# Mutating a nanobody against a fibronectin type-III domain of PTPRF

A leucine on a target loop stands out at this site, with side chains from the starting nanobody's framework, CDR1 and CDR3 gathered around it. The target is a fibronectin type-III domain of mouse receptor-type tyrosine-protein phosphatase F (PTPRF). All structures and binding outcomes here are computed, not measured.

Target sequence: FAKNFRVAAAMKTSVLLSWEVPDSYKSAVPFKILYNGQSVEVDGHSMRKLIADLQPNTEYSFVLMNRGSSAGGLQHLVSIRTAPD

Starting nanobody: QVQLVESGGGLVQPGGSLRLSCAASGFTSSNALLGWFRQDPGKEREFVAALVLRNGFTAYADSVKGRFTISRDNAKNTLYLQMNNPKPEDTAVYYCARVDFGEGSSGDGGRYYWGQGTQVTVSS

In silico complex, binder last:
């Protein structure tokens, strides 16, 4: 599963999220990124995602979810405030 | 000492409704994910729903989206799962979970805490 989930860049209306996927990861199941009641699928080998259409100067929390196992499911949470207007 | 206690499980008919509760005590961090998982015998626990403690953002497994609602009563430190229109395939032991990340705005490797589970059976 993924690790080192982090914010690589925080802009006024977007956030670039980044993570690492170990070579030993065997699942082709997509990741999901959860934020503000929304979800976005990303390919299971992807290591970054730009989240757009956010409000400026607003705190967001992002959860990266791999497949639904308890051991790897909900271990990735970051929070960040977008840049001021 | 930290504790999660589920309640509200039982027998429900398809198309009915049931509300699960999870009372939390002893936790000191506000940087956490709260969640519901479920488990069939002989299988891994599967994700059902999550709620971000600091801002109330919610997320759902595709199989329950539109039917189940996760919520929290801040005053009572109680997490809920409202199960509407349950189906026989929703039959499982339901577990409340909390994933603590400690103080801060980011984290990998949050620590899981589990309740003991409550049985939900959906039958005609």
């Amino acid at each position: 599963f993924a690790k080192n989930f982090r914010v690589a860049a925080a802009m006024k209306t977007s956030v670039l999220l980044s993570w690492e996927v170990p070579d030993s990861y065997k699942s082709a199941v997509p990741f999901k990124i959860l934020y503000n009641g929304q979800s976005v699928e990303v390919d299971g080998h992807s290591m970054r995602k730009l989240i757009a259409d956010l409000q400026p100067n607003t705190e967001y929390s992002f959860v990266l979810m791999n497949r639904g196992s308890s051991a790897g499911g909900l271990q990735h949470l970051v929070s960040i405030r977008t840049a001021p207007d | 000492q930290v504790q999660l206690v589920e309640s509200g499980g039982g027998l429900v008919q398809p198309g009915g409704s049931l509300r699960l509760s999870c009372a939390a005590s002893g936790f000191t961090s506000s940087n956490a994910l709260l969640g519901w998982f479920r488990q069939d015998p002989g299988k891994e626990r599967e994700f059902v729903a999550a709620l971000v403690l600091r801002n109330g953002f919610t997320a759902y497994a595709d199989s329950v989206k539109g039917r189940f609602t996760i919520s929290r009563d801040n005053a009572k430190n109680t997490l809920y799962l409202q199960m509407n229109n349950p189906k026989p395939e929703d039959t499982a032991v339901y577990y409340c979970a909390r994933v603590d990340f400690g103080e801060g705005s980011s984290g990998d490797g949050g620590r899981y805490y589990w309740g003991q589970g409550t049985q939900v059976t959906v039958s005609s």

Numbering runs sequentially along each chain, with no antibody scheme. The leucine is target L74, and beside it lies a strand carrying Q75, H76 and L77. The binder's CDR2 rests on another target strand, around E59 and S61. Each round mutates the current lead, initially the starting nanobody, and is compared with it.

## Round 1: V52→D and N55→D

Problem: Should the V52→D, N55→D variant be considered a downgrade from the current lead?

Solution: Yes, a large predicted downgrade. In the lead, binder V52 packs against target S61 and L77, while binder N55 hydrogen-bonds to that same serine. The variant cannot be placed reliably. Two new carboxylates near a leucine and the target's acidic E59 may be costly, though their effects cannot be separated. Both are dropped.

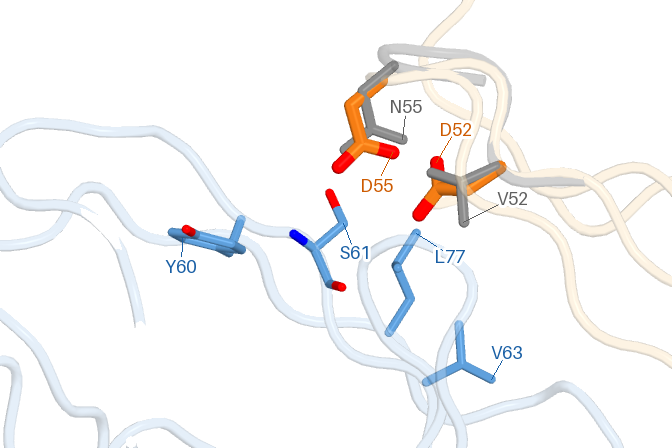
V52→D and N55→D laid onto the earlier pose near target S61 and L77, with old side chains gray, new ones orange and target residues blue. Here and below, any dashes link polar atoms that lie close in one sampled model; the text follows the consensus of the predictions, so the two can differ.

## Round 2: R54→Q and N55→S

Problem: Do R54→Q and N55→S improve recognition of the target?

Solution: No, predicted recognition worsens sharply. Binder R54 forms a salt bridge with target E59, which neutral glutamine cannot do, and serine may be too short to replace asparagine's bond to target S61. These are inferences, since no dependable pose emerges. The lead stands.

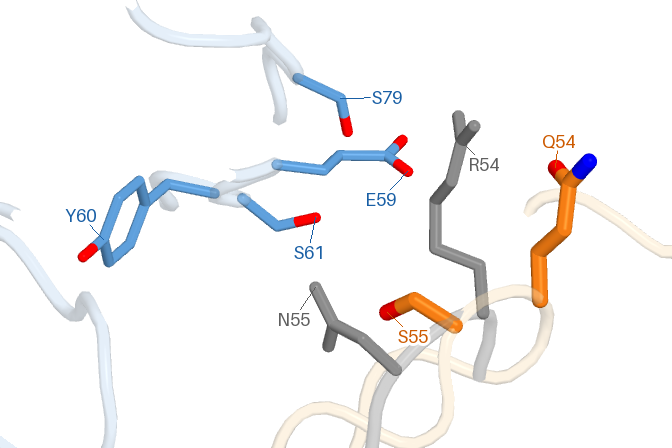
R54→Q and N55→S near target E59 and S61.

## Round 3: V52→N and F57→L

Problem: Is binding enhanced by V52→N with F57→L?

Solution: No, it is predicted to be greatly diminished. Asparagine puts a polar group where valine meets target L77, and leucine replaces a ring lying against target Y60 and S61. The variant's position is uncertain, and either change could be responsible. Neither is kept.

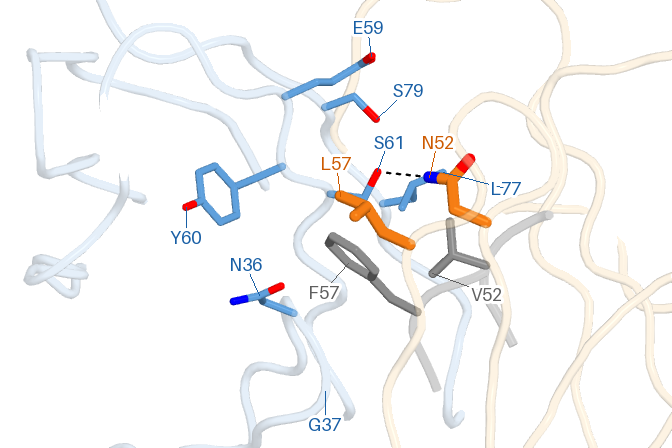
V52→N and F57→L near target Y60, S61 and L77.

## Round 4: D108→S

Problem: What happens to binding when the binder carries D108→S?

Solution: It probably stays level, by the prediction. This CDR3 aspartate packs against target K3 and hydrogen-bonds to the backbone of target N4. Serine bonds to target H76 instead, so the charge appears dispensable. The lead retains D108.

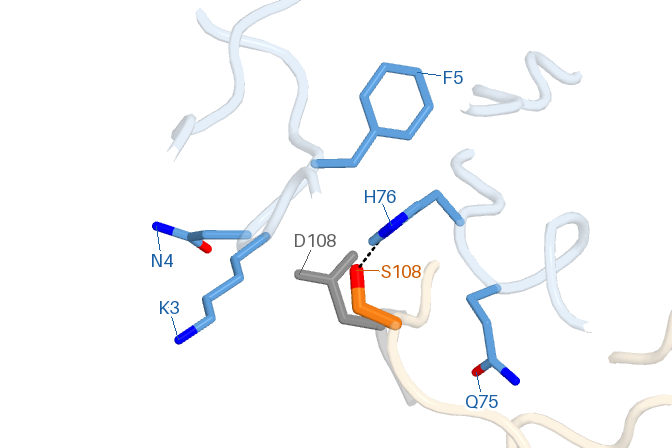
D108→S near target K3, N4 and H76.

## Round 5: F57→R

Problem: Does F57→R strengthen or weaken the complex?

Solution: It weakens the modelled complex severely. The phenylalanine's packing on target Y60 and S61 gives way to an unresolved pose. This lone mutation suggests that a charged side chain fits poorly here, even with target E59 nearby. It is discarded.

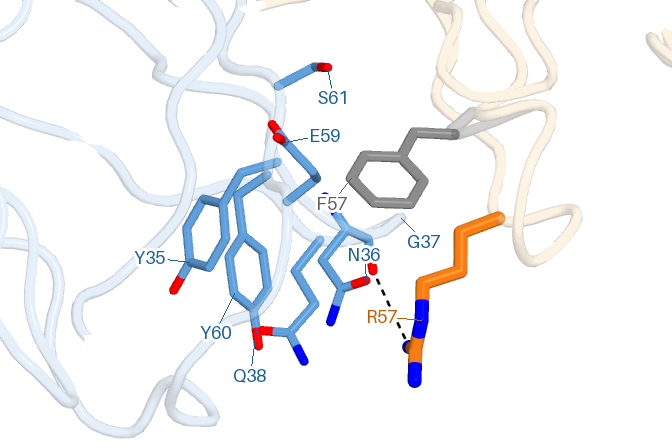
F57→R near target E59, Y60 and S61.

## Round 6: L33→Y and R54→Q

Problem: Is the L33→Y, R54→Q variant a step down from the current lead?

Solution: Yes, a predicted step down. Binder L33, in CDR1, sits among target V63, L74 and L77, where tyrosine may be too bulky. The charge that pairs with target E59 is also removed. No trustworthy pose is available to distinguish these explanations, and the lead stays.

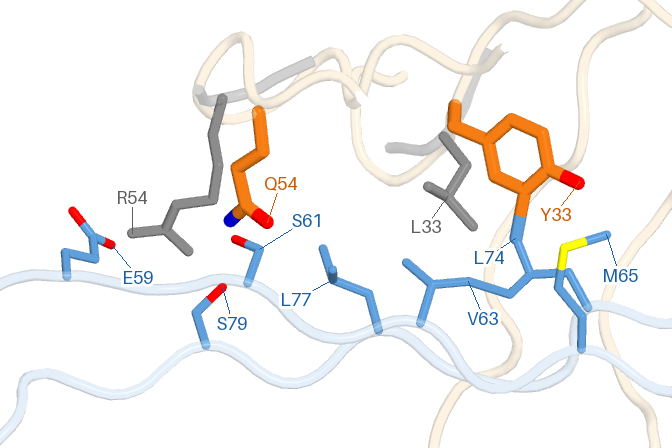
L33→Y and R54→Q near target E59, V63, L74 and L77.

## Round 7: G109→A

Problem: Does G109→A confer improved recognition?

Solution: No, predicted recognition is essentially unaffected. The CDR3 glycine makes a backbone-to-backbone hydrogen bond with target Q75, whereas alanine only grazes Q75 and H76. Binder D108 also stops packing on target K3. Neither contact seems essential, and the mutation is not adopted.

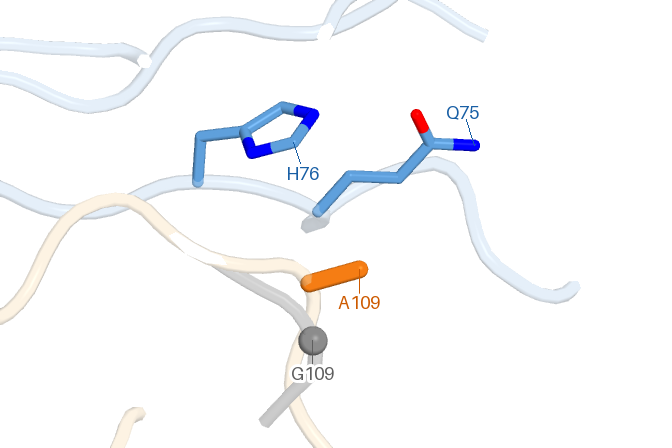
G109→A beside target Q75 and H76.

## Round 8: N31→Q and F57→M

Problem: Do N31→Q and F57→M enhance binding?

Solution: Yes, predicted binding is enhanced. Binder position 31 skims target L77 before and after. Methionine at 57 keeps the contact with target S61 and trades Y60 for Y35. Its flexible, uncharged chain may suit the space between these strands, although it is not tested alone. Binder L33 loses its packing on target L77, and binder F47 on target L74, yet the pair enters the lead.

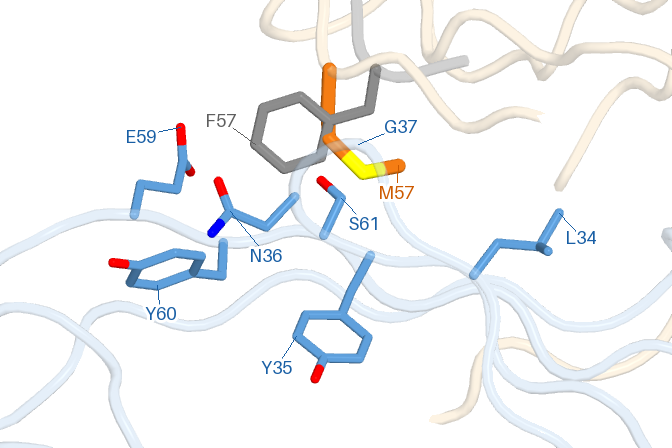
F57→M near target Y35, Y60 and S61.

## Round 9: D108→E and Y112→D

Problem: How does binding respond to D108→E with Y112→D?

Solution: It probably deteriorates badly, according to the prediction, and no clear pose remains. Binder D108 touches target K3, N4 and H76. Binder Y112 covers target G72, L74 and Q75 and bonds to the L74 backbone. Since position 108 tolerates serine, swapping the ring for a small acid is the likelier cause. Both mutations are rejected.

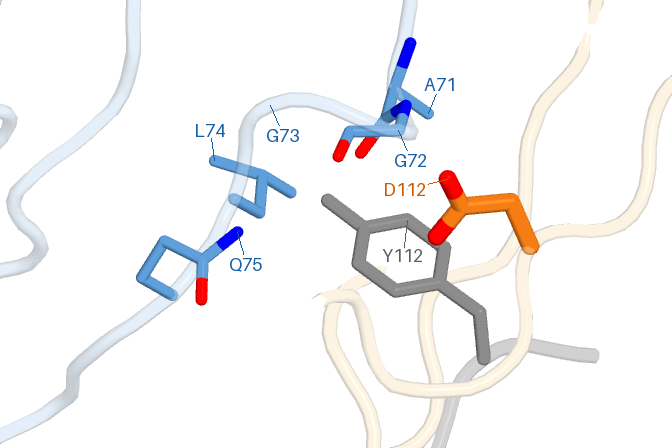
Y112→D near target G72, L74 and Q75.

## Round 10: G110→P

Problem: Does G110→P make the complex stronger or weaker?

Solution: Stronger, as modelled. Glycine only brushes target Q75, while proline packs on target F1 and Q75 and may stiffen CDR3. The pose shifts: binder R54 gains packing on target E59, binder N55 bonds to that glutamate, and binder F101 reaches target L74. Binder L33 leaves target V63, and binder Y112 leaves target Q75. The proline is carried forward.

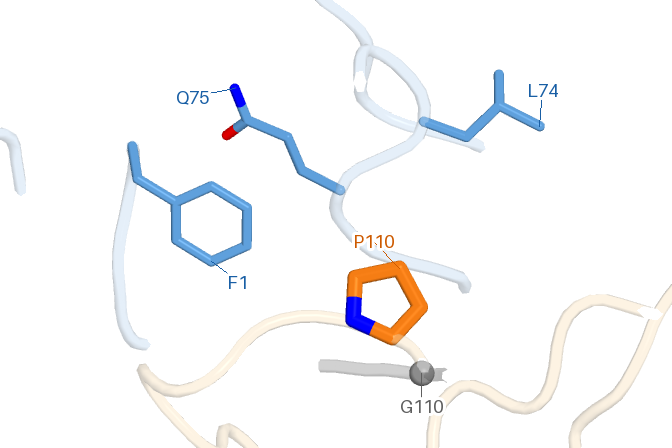
G110→P near target F1, L74 and Q75.

## Round 11: F101→I and G107→S

Problem: Does F101→I with G107→S count as a downgrade?

Solution: Yes, a steep one in the prediction. Binder F101, in CDR3, spans target L74 through L77, but isoleucine holds only L77, suggesting that the ring's breadth matters. Serine at 107 loses glycine's faint touch on target K3. The binder gains contacts with target S79 and A71, but loses some with E59 and F1. The lead is unchanged.

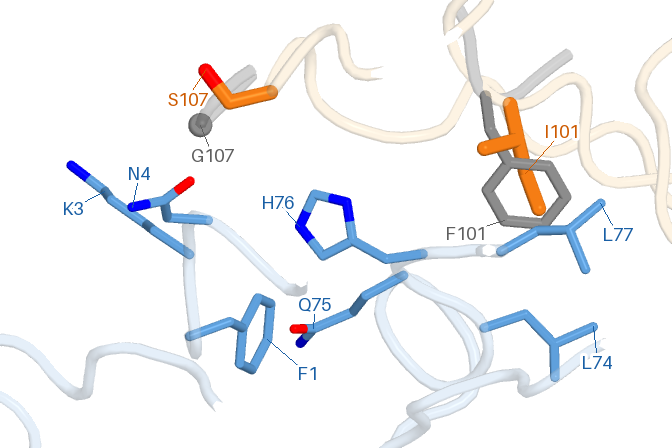
F101→I and G107→S near target K3 and L74 through L77.

## Round 12: F101→I and S106→G

Problem: Is recognition improved by F101→I with S106→G?

Solution: No, predicted recognition falls heavily. Binder position 106 has no lasting target contact in either form, while isoleucine again keeps only target L77. The pose moves, restoring binder L33 to target V63 but costing packing on target E59 and F1. The repeated loss points to F101→I, without isolating it. Neither mutation is kept.

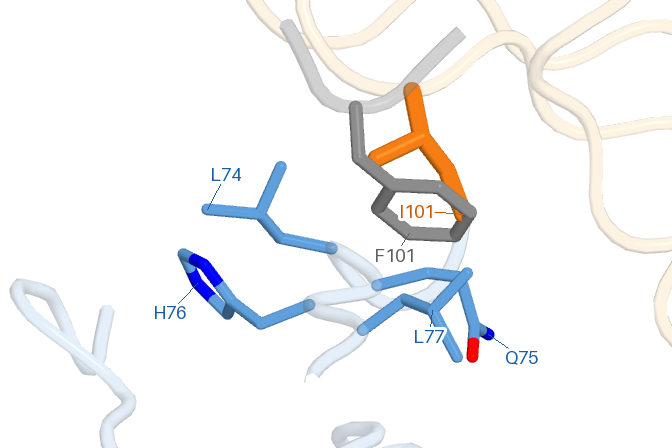
F101→I beside target L74, Q75, H76 and L77.

## Round 13: A32→S and A59→L

Problem: Does the A32→S, A59→L variant show enhanced binding?

Solution: Yes, computed binding is enhanced. Serine at 32 gives up a marginal contact with target L77. In CDR2, binder A59 reaches only target L34, whereas leucine also meets Y35 and V63, plausibly filling a hydrophobic space. Binder P110 gains target L74, and binder Y112 moves from target G72 to A71, adding a hydrogen bond. Both mutations join the lead.

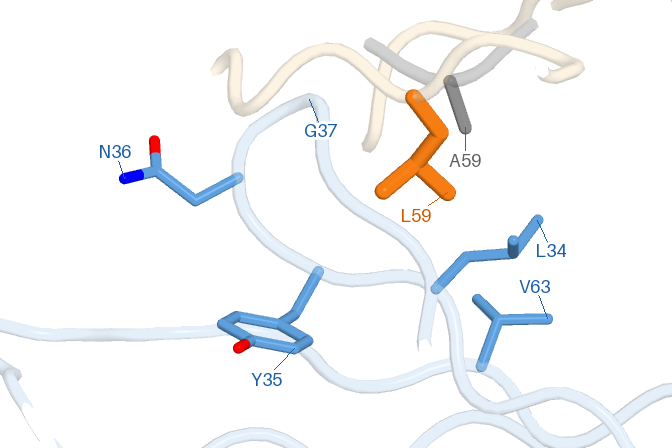
A59→L near target L34, Y35 and V63.

## Round 14: T58→S and Y112→F

Problem: What becomes of binding with T58→S and Y112→F?

Solution: It probably improves, going by the prediction. Binder position 58 keeps its backbone hydrogen bond with target G37. At 112, tyrosine's bonds to the backbone of target A71 and L74 disappear, and phenylalanine packs on both residues, suggesting that the ring matters more than the hydroxyl. Binder E44 gains a bond to target S70, while binder F101 loses target L74. The two advance together and share the credit.

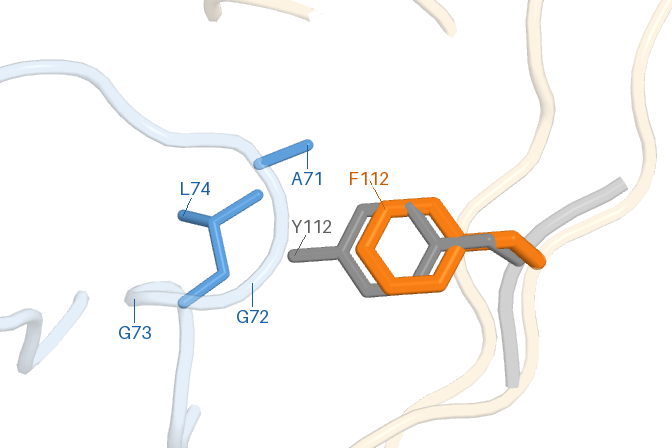
Y112→F near target A71 and L74.

## Round 15: S32→G and F101→P

Problem: Do S32→G and F101→P strengthen or weaken the complex?

Solution: They weaken the predicted complex greatly. Binder position 32 makes only glancing contact with target L77 either way. Proline at 101 retains target H76 and L77 but misses Q75, and may distort CDR3. Binder Q31 loses its bond to the target's L77 backbone, and binder F112 slips off target L74 as binder L33 reaches it. The pair is set aside.

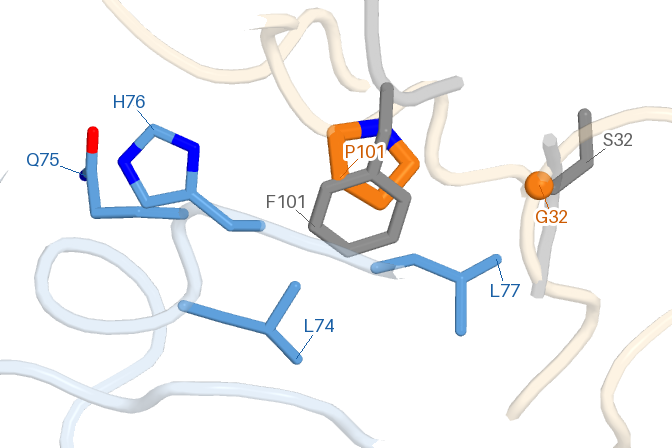
S32→G and F101→P near target Q75, H76 and L77.

## Round 16: R54→K and L59→Q

Problem: Should R54→K with L59→Q be considered a downgrade?

Solution: Yes, a predicted downgrade. Lysine preserves the salt bridge with target E59 but not arginine's packing. Glutamine still touches target L34 and Y35 and bonds to the Y35 backbone, but loses V63. Binder N55 also loses its bond to target E59, and binder M57 its packing on Y35. The added polar bond apparently fails to repay these losses, so the lead stays.

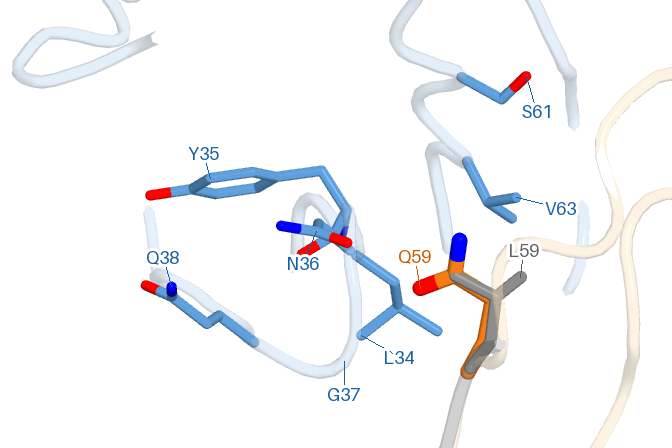
L59→Q near target L34, Y35 and V63.

## The resulting design

The best design is the lead from round 14, carrying N31→Q, A32→S, F57→M, T58→S, A59→L, G110→P and Y112→F. Its modelled interface is confident, and its predicted binding is far better than the starting nanobody's.

Final sequence: QVQLVESGGGLVQPGGSLRLSCAASGFTSSQSLLGWFRQDPGKEREFVAALVLRNGMSLYADSVKGRFTISRDNAKNTLYLQMNNPKPEDTAVYYCARVDFGEGSSGDGPRFYWGQGTQVTVSS

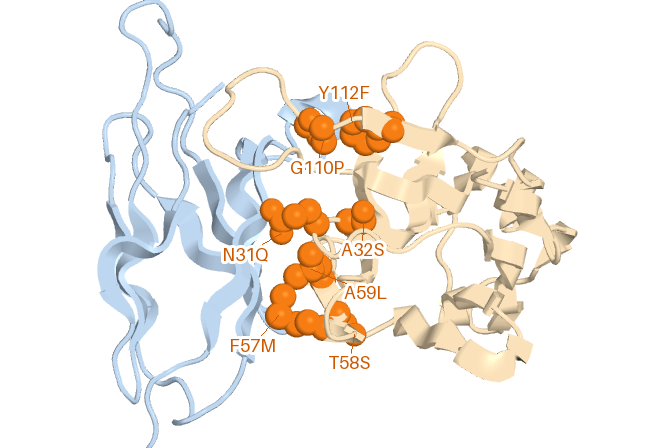
The whole final complex, with the target pale blue, the binder pale orange and side chains that differ from the start as orange spheres.

## What this target wants

The predictions favor broad nonpolar cover from target A71 to L77. Binder F101 lies across Q75, H76 and L77, binder F112 and framework F37 cover A71 and L74, and binder P110 packs on L74 and Q75. That proline is the only gain traced to a single mutation.

In CDR2, they favor V52 against target S61 and L77, flexible M57 near target Y35, and L59 on target L34, Y35 and V63. Beside this packing, binder R54 supplies a positive charge for target E59, and binder N55 hydrogen-bonds to target E59 and S61. Binder positions 108 and 109 tolerate the small substitutions tried.

The predictions argue against arginine at binder position 57. With less certainty, because the mutations come in pairs, they also disfavor losing the aromatic ring at 101 or 112, replacing R54 or N55, enlarging L33 to tyrosine, and putting polar side chains at 52 or 59.